Tuning an antibody against ribosomal protein bS6

The surface this antibody covers is the outer face of a helix, along with the loop that follows it and part of a second helix, where hydrophobic patches lie among charged side chains. It belongs to the small ribosomal subunit protein bS6 of Candidatus Tremblaya phenacola.

Target sequence: MNHYEIVYLMDAVNNKESASFFRELSGTVLSVGGLVHRYESWGKHILSYVIKNTPTAYYYCMNIECSCDSLIKINTKLKQNRTLLRFLIVKRKYKPTCKSVFIKALEKDNPSQDQKE

Starting antibody Fv: VH: EVQLQESGPGLVKPSETLSLTCTVSGFSLSSYGVSWVRQPPGKGLEWLGVMYAGGYTVYNSVFKSRLTISKDNSKNQVSLKLSSVTAADTAVYYCARLEPGELYLAYWGQGTLVTVSS VL: DIVLTQSPDSLAVSLGERATINCRASESLLFLGENQLHWFQQKPGQPPKLLIYRASTRASGIPDRFSGSGSRTDFTLTISSLQAEDVAVYYCHQDDPFSQTFGGGTKVEIK

The predicted pose of the binder on its target:
Amino acid sequence: MNHYEIVYLMDAVNNKESASFFRELSGTVLSVGGLVHRYESWGKHILSYVIKNTPTAYYYCMNIECSCDSLIKINTKLKQNRTLLRFLIVKRKYKPTCKSVFIKALEKDNPSQDQKE
Amino acid sequence: EVQLQESGPGLVKPSETLSLTCTVSGFSLSSYGVSWVRQPPGKGLEWLGVMYAGGYTVYNSVFKSRLTISKDNSKNQVSLKLSSVTAADTAVYYCARLEPGELYLAYWGQGTLVTVSS
Amino acid sequence: DIVLTQSPDSLAVSLGERATINCRASESLLFLGENQLHWFQQKPGQPPKLLIYRASTRASGIPDRFSGSGSRTDFTLTISSLQAEDVAVYYCHQDDPFSQTFGGGTKVEIK
Repeated sequence: MNHYEIVYLMDAVNNKESASFFRELSGTVLSVGGLVHRYESWGKHILSYVIKNTPTAYYYCMNIECSCDSLIKINTKLKQNRTLLRFLIVKRKYKPTCKSVFIKALEKDNPSQDQKE
Repeated sequence: EVQLQESGPGLVKPSETLSLTCTVSGFSLSSYGVSWVRQPPGKGLEWLGVMYAGGYTVYNSVFKSRLTISKDNSKNQVSLKLSSVTAADTAVYYCARLEPGELYLAYWGQGTLVTVSS
Repeated sequence: DIVLTQSPDSLAVSLGERATINCRASESLLFLGENQLHWFQQKPGQPPKLLIYRASTRASGIPDRFSGSGSRTDFTLTISSLQAEDVAVYYCHQDDPFSQTFGGGTKVEIK
């Protein structure tokens, strides 16, 4: 079992379905014997260059634990997805123990947010 | 050959705990999730919950306060406990296997009838 | 929870004729380009049998007369030429990873 971080980007149209996408991605992880440790919305950001005629994107981060073989199945499902602008999967040494540096920076500016670990 | 078989007492008294075991063969519970589904006589199918392969459980909110699903991978068993039963819990109880990477239920046990009666 | 509403509740069809069963979902079932809606057949005294998964794909061993169609919230199971062995109750099913639900069922009989 390894720890992975999935960062994915949605345009404004597909972002309306972000809750449904989260549930289905979580289901994919669970169905292959993995676990979801953390999920964060990183908000809307201006892209350094346009992707699919979209100058902005909504960023999301999901931290999971699964086997290498299970990750291949997850990656295949994400590659077949047509609603994401982009995604990236990065291997991590440890599971997350607290909110990301990005969320901590947002909380410093807007301290009323609560986030589960 | 993939098989699932439900077992347990056919008769349970009101207010007691219904306890069932799903014994599986032909696959590993470390690789496949198992759902519990019930069907009251003459009525439709009702999903109770799931034990995912990694050990995560989800319960139907209607039953969440009374329902426990657990498993023992080495014994190939998934267990269901439903506390404080009433006549409304009389049903055929099924276990069914989730397909890996999918959530649909391709393989079902034959079911076991549990009657709640004094 | 996603509510699945089947229609009709019961259906009588002559042998060799087409049977059509509808299922409507309270929310879209489209995820990653796939509709997460499944169809089951159940005969008395038997467990449910998977017929169609992901709206339109026949399960192994299911005859060509069974077909599924639809997308998002509206789905149809079609039996193109009803046989005697097709007398059963048919259920639609959605598989949200946190809350699975079944339709109320449609009983199919020979007219």

Nothing here is measured: the structures and all effects on binding are computed predictions. Numbering runs sequentially along each chain. Antibody residues are marked heavy or light, and all others belong to the target. Each candidate is built from, and compared with, the best design so far, called the reference.

1. Q: Heavy Tyr52 rests on Leu30, and the backbone of heavy Gly101 hydrogen-bonds to Ser31 and Lys77. What do heavy p.Tyr52Gly and p.Gly101Lys do? A: The candidate ranks far worse and has no reliable pose. Removing the ring probably uncovers Leu30, while the added lysine may be repelled by Lys77.

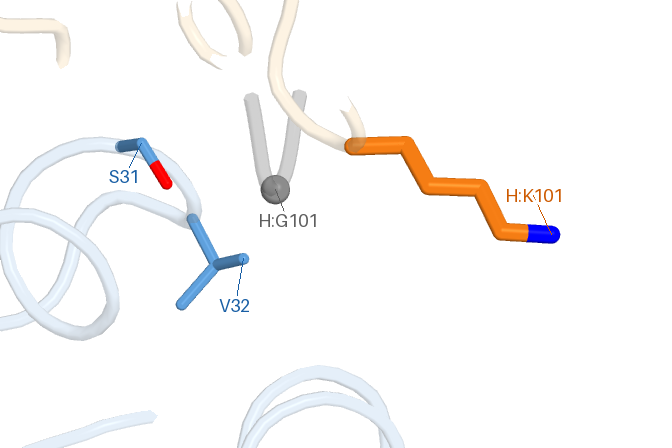
Heavy p.Gly101Lys overlaid on the reference pose near Ser31 and Val32, with the old side chain gray, the new one orange and target residues blue. Each close-up shows one of several predicted models, with close polar atoms joined by dashes; the description keeps to bonds found in a majority of the models.

2. Q: Heavy Glu102 forms a salt bridge with Lys77, and light Pro97 lies against Arg23 and Gly27. How do heavy p.Glu102Gln and light p.Pro97Val fare? A: Predicted binding is much weaker, and the placement is uncertain. Glutamine gives up the charge and valine the proline's backbone constraint, so either could be responsible.

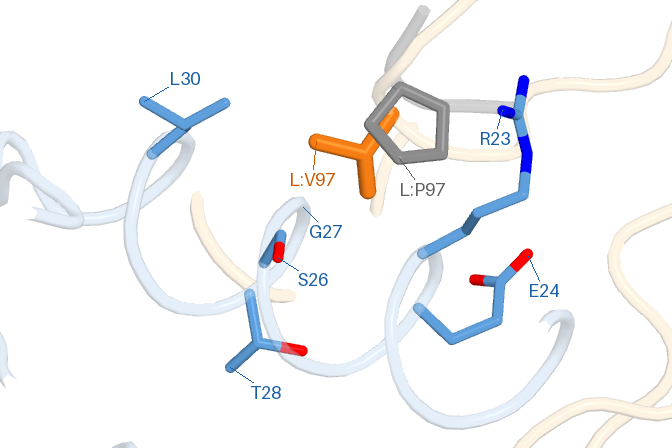
Light p.Pro97Val overlaid on the reference pose near Arg23 and Gly27.

3. Q: Heavy Leu103 grazes Gly27 and Ser31, while light Pro97 meets Arg23 and Gly27. What about heavy p.Leu103Ile with light p.Pro97Thr? A: This pair ranks far worse, with no dependable complex. Gly27 has no side chain, leaving a flat spot that may suit a compact proline better than a branched residue.

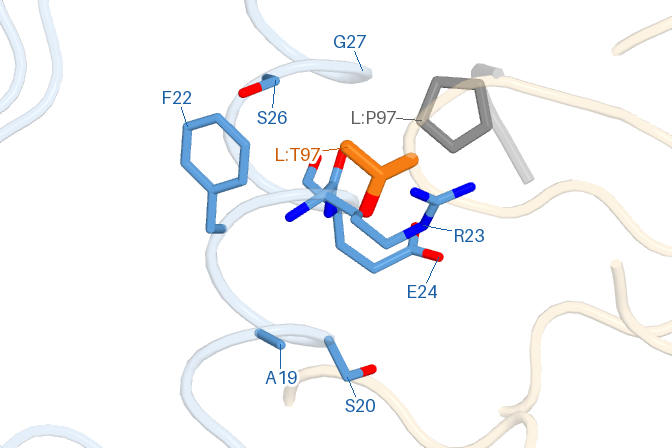
Light p.Pro97Thr overlaid on the reference pose beside Arg23, Ser26 and Gly27.

4. Q: Heavy Tyr52 covers Leu30, and light Asp96 pairs with Arg23. What follows from heavy p.Tyr52Arg and light p.Asp96Glu? A: Predicted binding becomes much weaker, and no pose is trustworthy. Arginine is probably a poor substitute for a ring on hydrophobic Leu30, and the longer acid may misplace its charge.

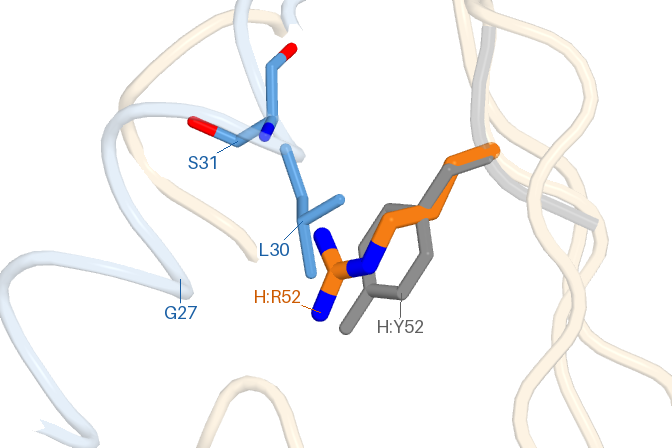
Heavy p.Tyr52Arg overlaid on the reference pose near Gly27, Leu30 and Ser31.

5. Q: Heavy Ala53 brushes Leu30 and Gly33, and light Leu32 nestles against Phe21, Lys77 and Asn81. Where do heavy p.Ala53Tyr and light p.Leu32Asp lead? A: They rank far worse, leaving the docking unresolved. An acid beside Phe21 likely sacrifices hydrophobic contact, even with Lys77 nearby, and tyrosine may crowd the loop.

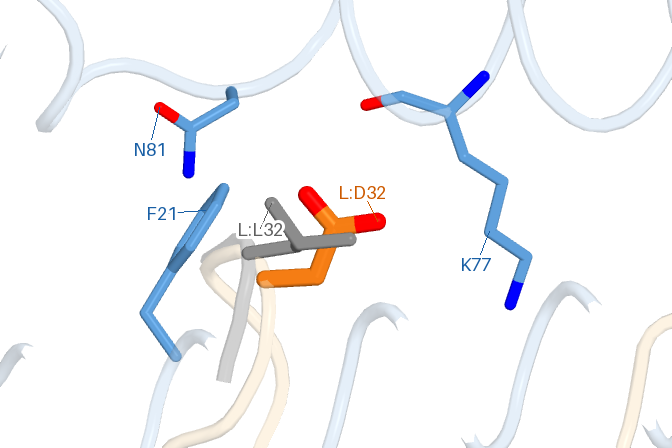
Light p.Leu32Asp overlaid on the reference pose among Phe21, Lys77 and Asn81.

6. Q: Heavy Gly101 offers backbone hydrogen bonds to Ser31 and Lys77, and light Phe31 leans on Glu24. What do heavy p.Gly101Met and light p.Phe31Leu change? A: The candidate ranks better and becomes the reference. Heavy Met101 keeps those bonds and reaches Thr28, Val32, Lys73 and Lys77. Light Leu31 touches Ser20 and Glu24, and heavy Leu103 settles on Ser31. A flexible, uncharged chain filling space between the helices is a plausible explanation, though neither mutation is tested alone.

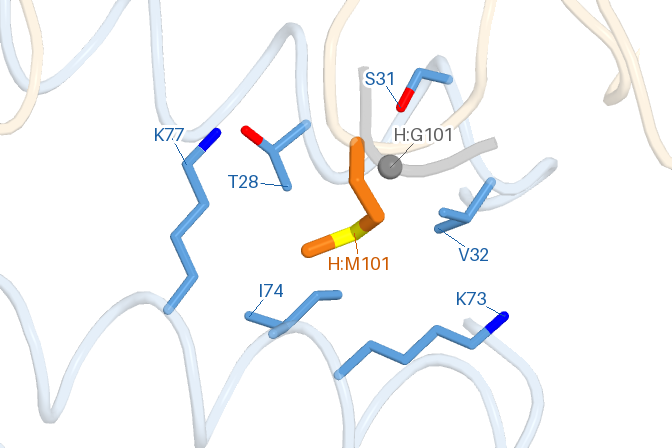
Heavy p.Gly101Met among Thr28, Val32, Lys73 and Lys77.

7. Q: Heavy Ala53 skims Leu30, Ser31 and Gly33, and light Asp96 has its salt bridge to Arg23. How does heavy p.Ala53Thr do with light p.Asp96Glu? A: Predicted binding is weaker. Heavy Thr53 presses on Gly33, but the antibody shifts and heavy Leu103 loses its packing on Ser31. Light Glu96 touches Arg23 without a salt bridge, suggesting that the acid's length matters along with its charge.

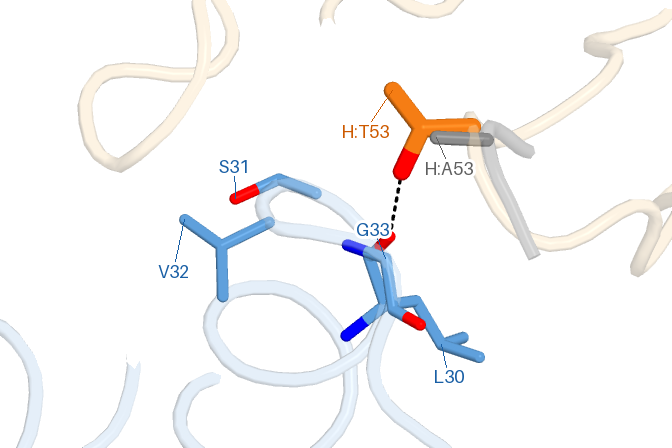
Heavy p.Ala53Thr beside Leu30, Ser31 and Gly33.

8. Q: Heavy Pro100 has only glancing contact with Ser31 and Val32, and light Leu31 sits on Ser20 and Glu24. What comes of heavy p.Pro100Gly and light p.Leu31Met? A: The result ranks far worse. Heavy Gly100 just grazes Ser31, light Met31 keeps only Glu24, and heavy Leu103 loses its packing on Gly27. These losses seem small for such a drop, so glycine may also be loosening the heavy CDR3 loop.

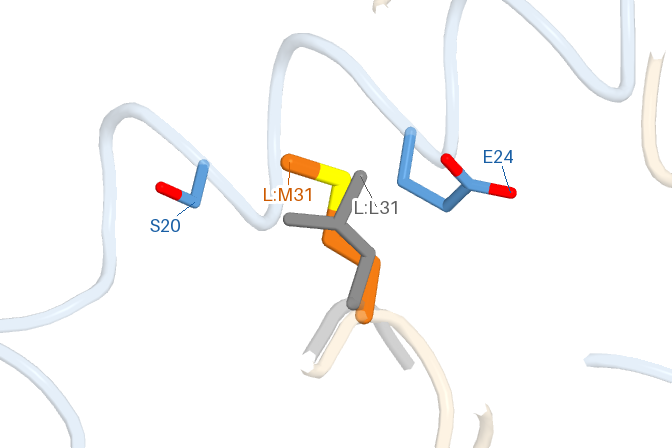
Light p.Leu31Met next to Ser20 and Glu24.

9. Q: Light Ser28 makes no lasting target contact, whereas light Leu32 touches Phe21, Glu24, Lys77 and Asn81. What happens with light p.Ser28Ala and p.Leu32Pro? A: The candidate ranks worse. Light Ala28 stays clear of the target, and light Pro32 trades the leucine's packing for a backbone hydrogen bond to Lys77. Heavy Leu103 again loses Gly27. The bond probably cannot replace the hydrophobic contact.

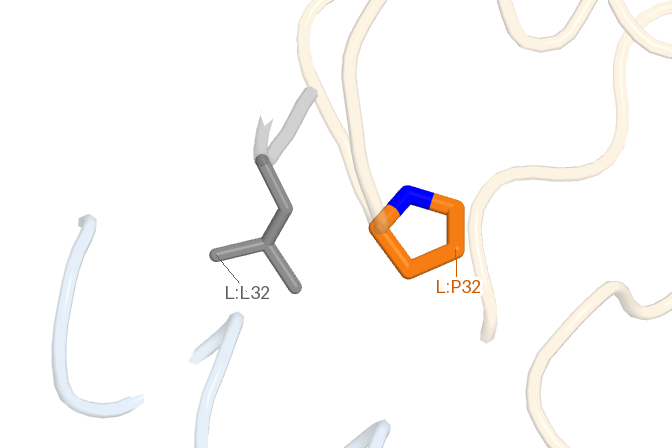
Light p.Leu32Pro, with the earlier antibody overlaid on the new pose.

10. Q: Heavy Gly54 skirts Gly33 and Leu35, and light Phe98 lies across Arg23, Ser26 and Leu30. How do heavy p.Gly54Thr and light p.Phe98Lys compare? A: Predicted binding is far weaker, without a credible pose. The lysine is the likelier cause, since it takes a ring off Leu30 and brings positive charge toward Arg23.

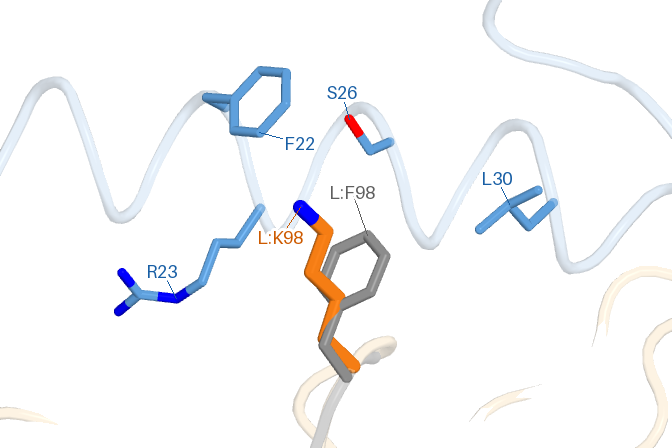
Light p.Phe98Lys overlaid on the reference pose near Arg23, Ser26 and Leu30.

11. Q: Light Ser28 has no steady partner, and light Pro97 sits on Arg23 and Gly27. What is the effect of light p.Ser28Asp and p.Pro97Glu? A: They rank far worse, and the antibody finds no clear placement. Every replacement of light Pro97 so far shares this result, which points to a need for its shape, although each comes with another mutation.

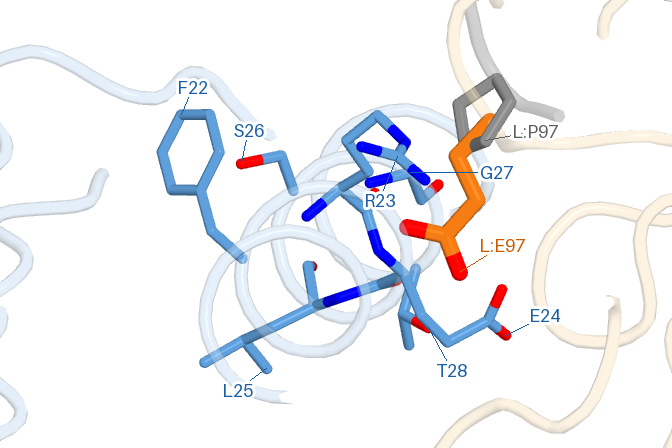
Light p.Pro97Glu overlaid on the reference pose near Arg23, Glu24 and Gly27.

12. Q: With light Ser28 off the interface and light Phe98 on Arg23, Ser26 and Leu30, what do light p.Ser28Lys and p.Phe98Ile bring? A: Much weaker predicted binding, and no reliable pose. Isoleucine is hydrophobic too, so this patch may need the breadth of an aromatic ring, though the lysine could contribute to the drop.

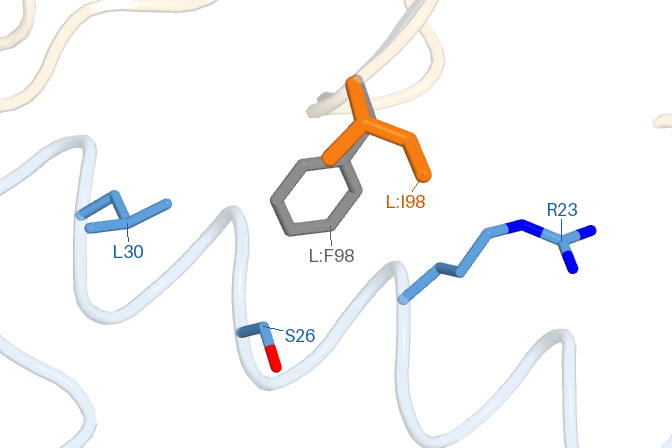
Light p.Phe98Ile overlaid on the reference pose near Arg23, Ser26 and Leu30.

13. Q: Heavy Gly54 is at the fringe of Gly33 and Leu35, and heavy Tyr56 rests on Leu30. How do heavy p.Gly54Val and p.Tyr56Phe turn out? A: The pair ranks worse. Heavy Val54 gains packing on Leu35 and heavy Phe56 still covers Leu30, so the contacts do not explain the decline.

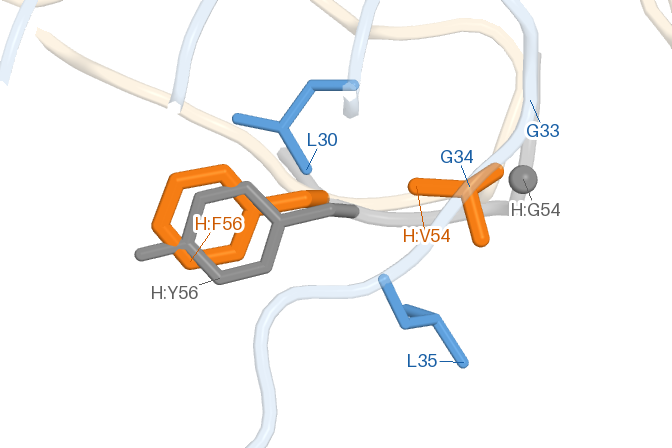
Heavy p.Gly54Val and p.Tyr56Phe near Leu30, Gly33 and Leu35.

14. Q: Light Leu32 contacts Phe21, Glu24, Lys77 and Asn81, and light Gln36 only just reaches Glu24. What do light p.Leu32Phe and p.Gln36Arg do? A: Predicted binding is stronger, and this candidate takes over as the reference. Light Phe32 keeps the same partners, and light Arg36 forms a salt bridge with Glu24. The larger hydrophobic surface, the charge pair or both apparently outweigh the arginine's closeness to positive Lys77.

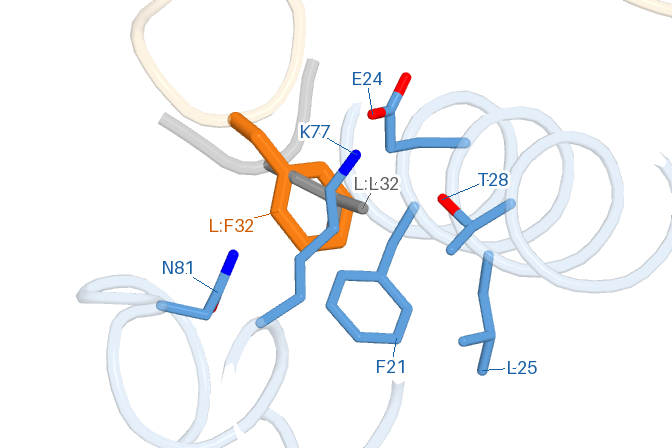
Light p.Leu32Phe among Phe21, Glu24, Lys77 and Asn81.

15. Q: Heavy Gly54 hardly meets Gly33 and Leu35, and light Asp95 has no stable target contact. What about heavy p.Gly54Arg with light p.Asp95Asn? A: The candidate ranks better, and both mutations join the reference. Heavy Arg54 lies along Gly33, Gly34 and Leu35, hydrogen-bonds to the Gly33 backbone and forms a salt bridge with Glu65, which threonine and valine cannot do. Light Asn95 still has no steady partner, so the arginine is the likelier contributor, though it is not isolated.

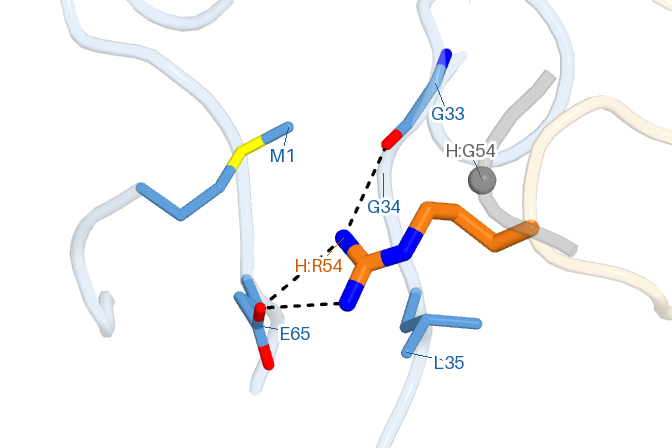
Heavy p.Gly54Arg with Gly33, Gly34, Leu35 and Glu65.

16. Q: Heavy Arg54 links the Gly33 loop and Glu65, while heavy Met101 sits among Thr28, Val32, Lys73 and Lys77. How do heavy p.Arg54Val and p.Met101Trp fare? A: They rank far worse, with the pose left in doubt. Valine forfeits the salt bridge, but it allows a defined pose in candidate 13, so the bulky tryptophan may be the greater problem.

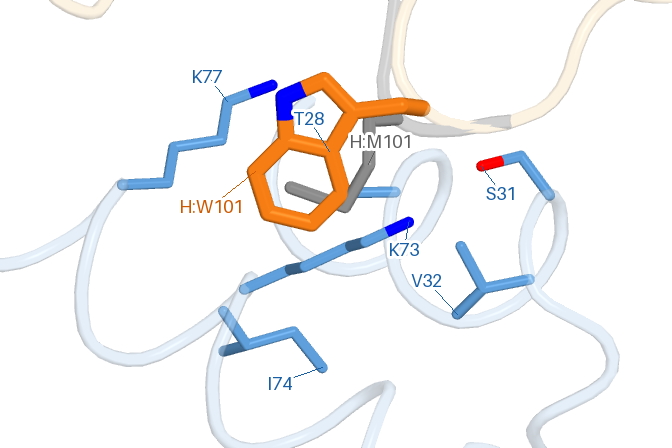
Heavy p.Met101Trp overlaid on the reference pose near Thr28, Val32, Lys73 and Lys77.

17. Q: Heavy Pro100 brushes Ser31 and Val32, and light Leu31 now rests on Ser20. What follows from heavy p.Pro100Tyr and light p.Leu31Ile? A: Predicted binding is weaker. Heavy Tyr100 gains Val32 and Lys73, and light Ile31 packs against Glu24 instead of Ser20, but heavy Met101 loses its backbone bond to Lys77. As in candidate 8, the proline may be needed to position its neighbors.

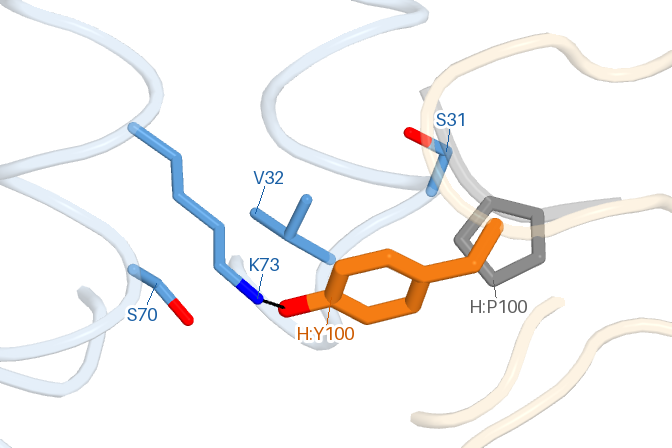
Heavy p.Pro100Tyr near Val32 and Lys73, with the earlier antibody overlaid on the new pose.

The best design overall is candidate 15, which ranks far better than the start and has a confidently predicted interface. It carries heavy p.Gly54Arg and p.Gly101Met, plus light p.Phe31Leu, p.Leu32Phe, p.Gln36Arg and p.Asp95Asn.

Its sequence is: VH: EVQLQESGPGLVKPSETLSLTCTVSGFSLSSYGVSWVRQPPGKGLEWLGVMYARGYTVYNSVFKSRLTISKDNSKNQVSLKLSSVTAADTAVYYCARLEPMELYLAYWGQGTLVTVSS VL: DIVLTQSPDSLAVSLGERATINCRASESLLLFGENRLHWFQQKPGQPPKLLIYRASTRASGIPDRFSGSGSRTDFTLTISSLQAEDVAVYYCHQNDPFSQTFGGGTKVEIK

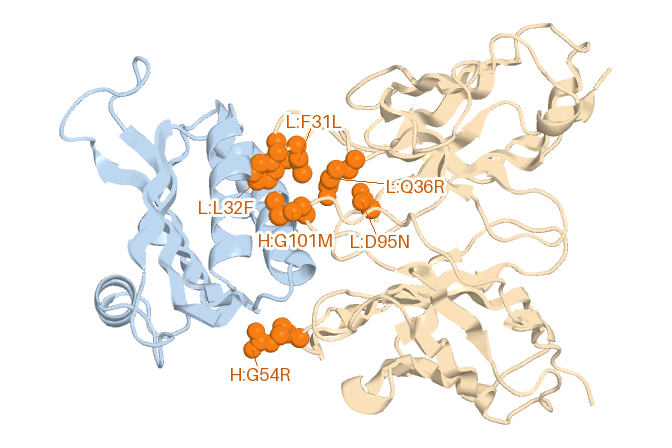
The whole final complex, with the target pale blue, the antibody pale orange and side chains that differ from the start as orange spheres.

So what does this target want? Because the mutations come in pairs, preferences at single positions remain inferences. The predictions favor aromatic rings around Leu30, supplied by heavy Tyr52, heavy Tyr56 and light Phe98, and a large hydrophobic residue such as light Phe32 against Phe21. They favor flexible heavy Met101 between the helices, with its backbone bonds to Ser31 and Lys77 intact, and leucines at heavy 103 and light 31 along the first helix. Charges do best where they reach a partner: light Asp96 to Arg23, light Arg36 to Glu24, and heavy Arg54 to Glu65.

The predictions argue against replacing light Pro97 or heavy Pro100, enlarging heavy Ala53, lengthening light Asp96, or neutralizing heavy Glu102, which pairs with Lys77 at the start. They also disfavor charged residues in the hydrophobic contacts, and a side chain as bulky as tryptophan at heavy 101.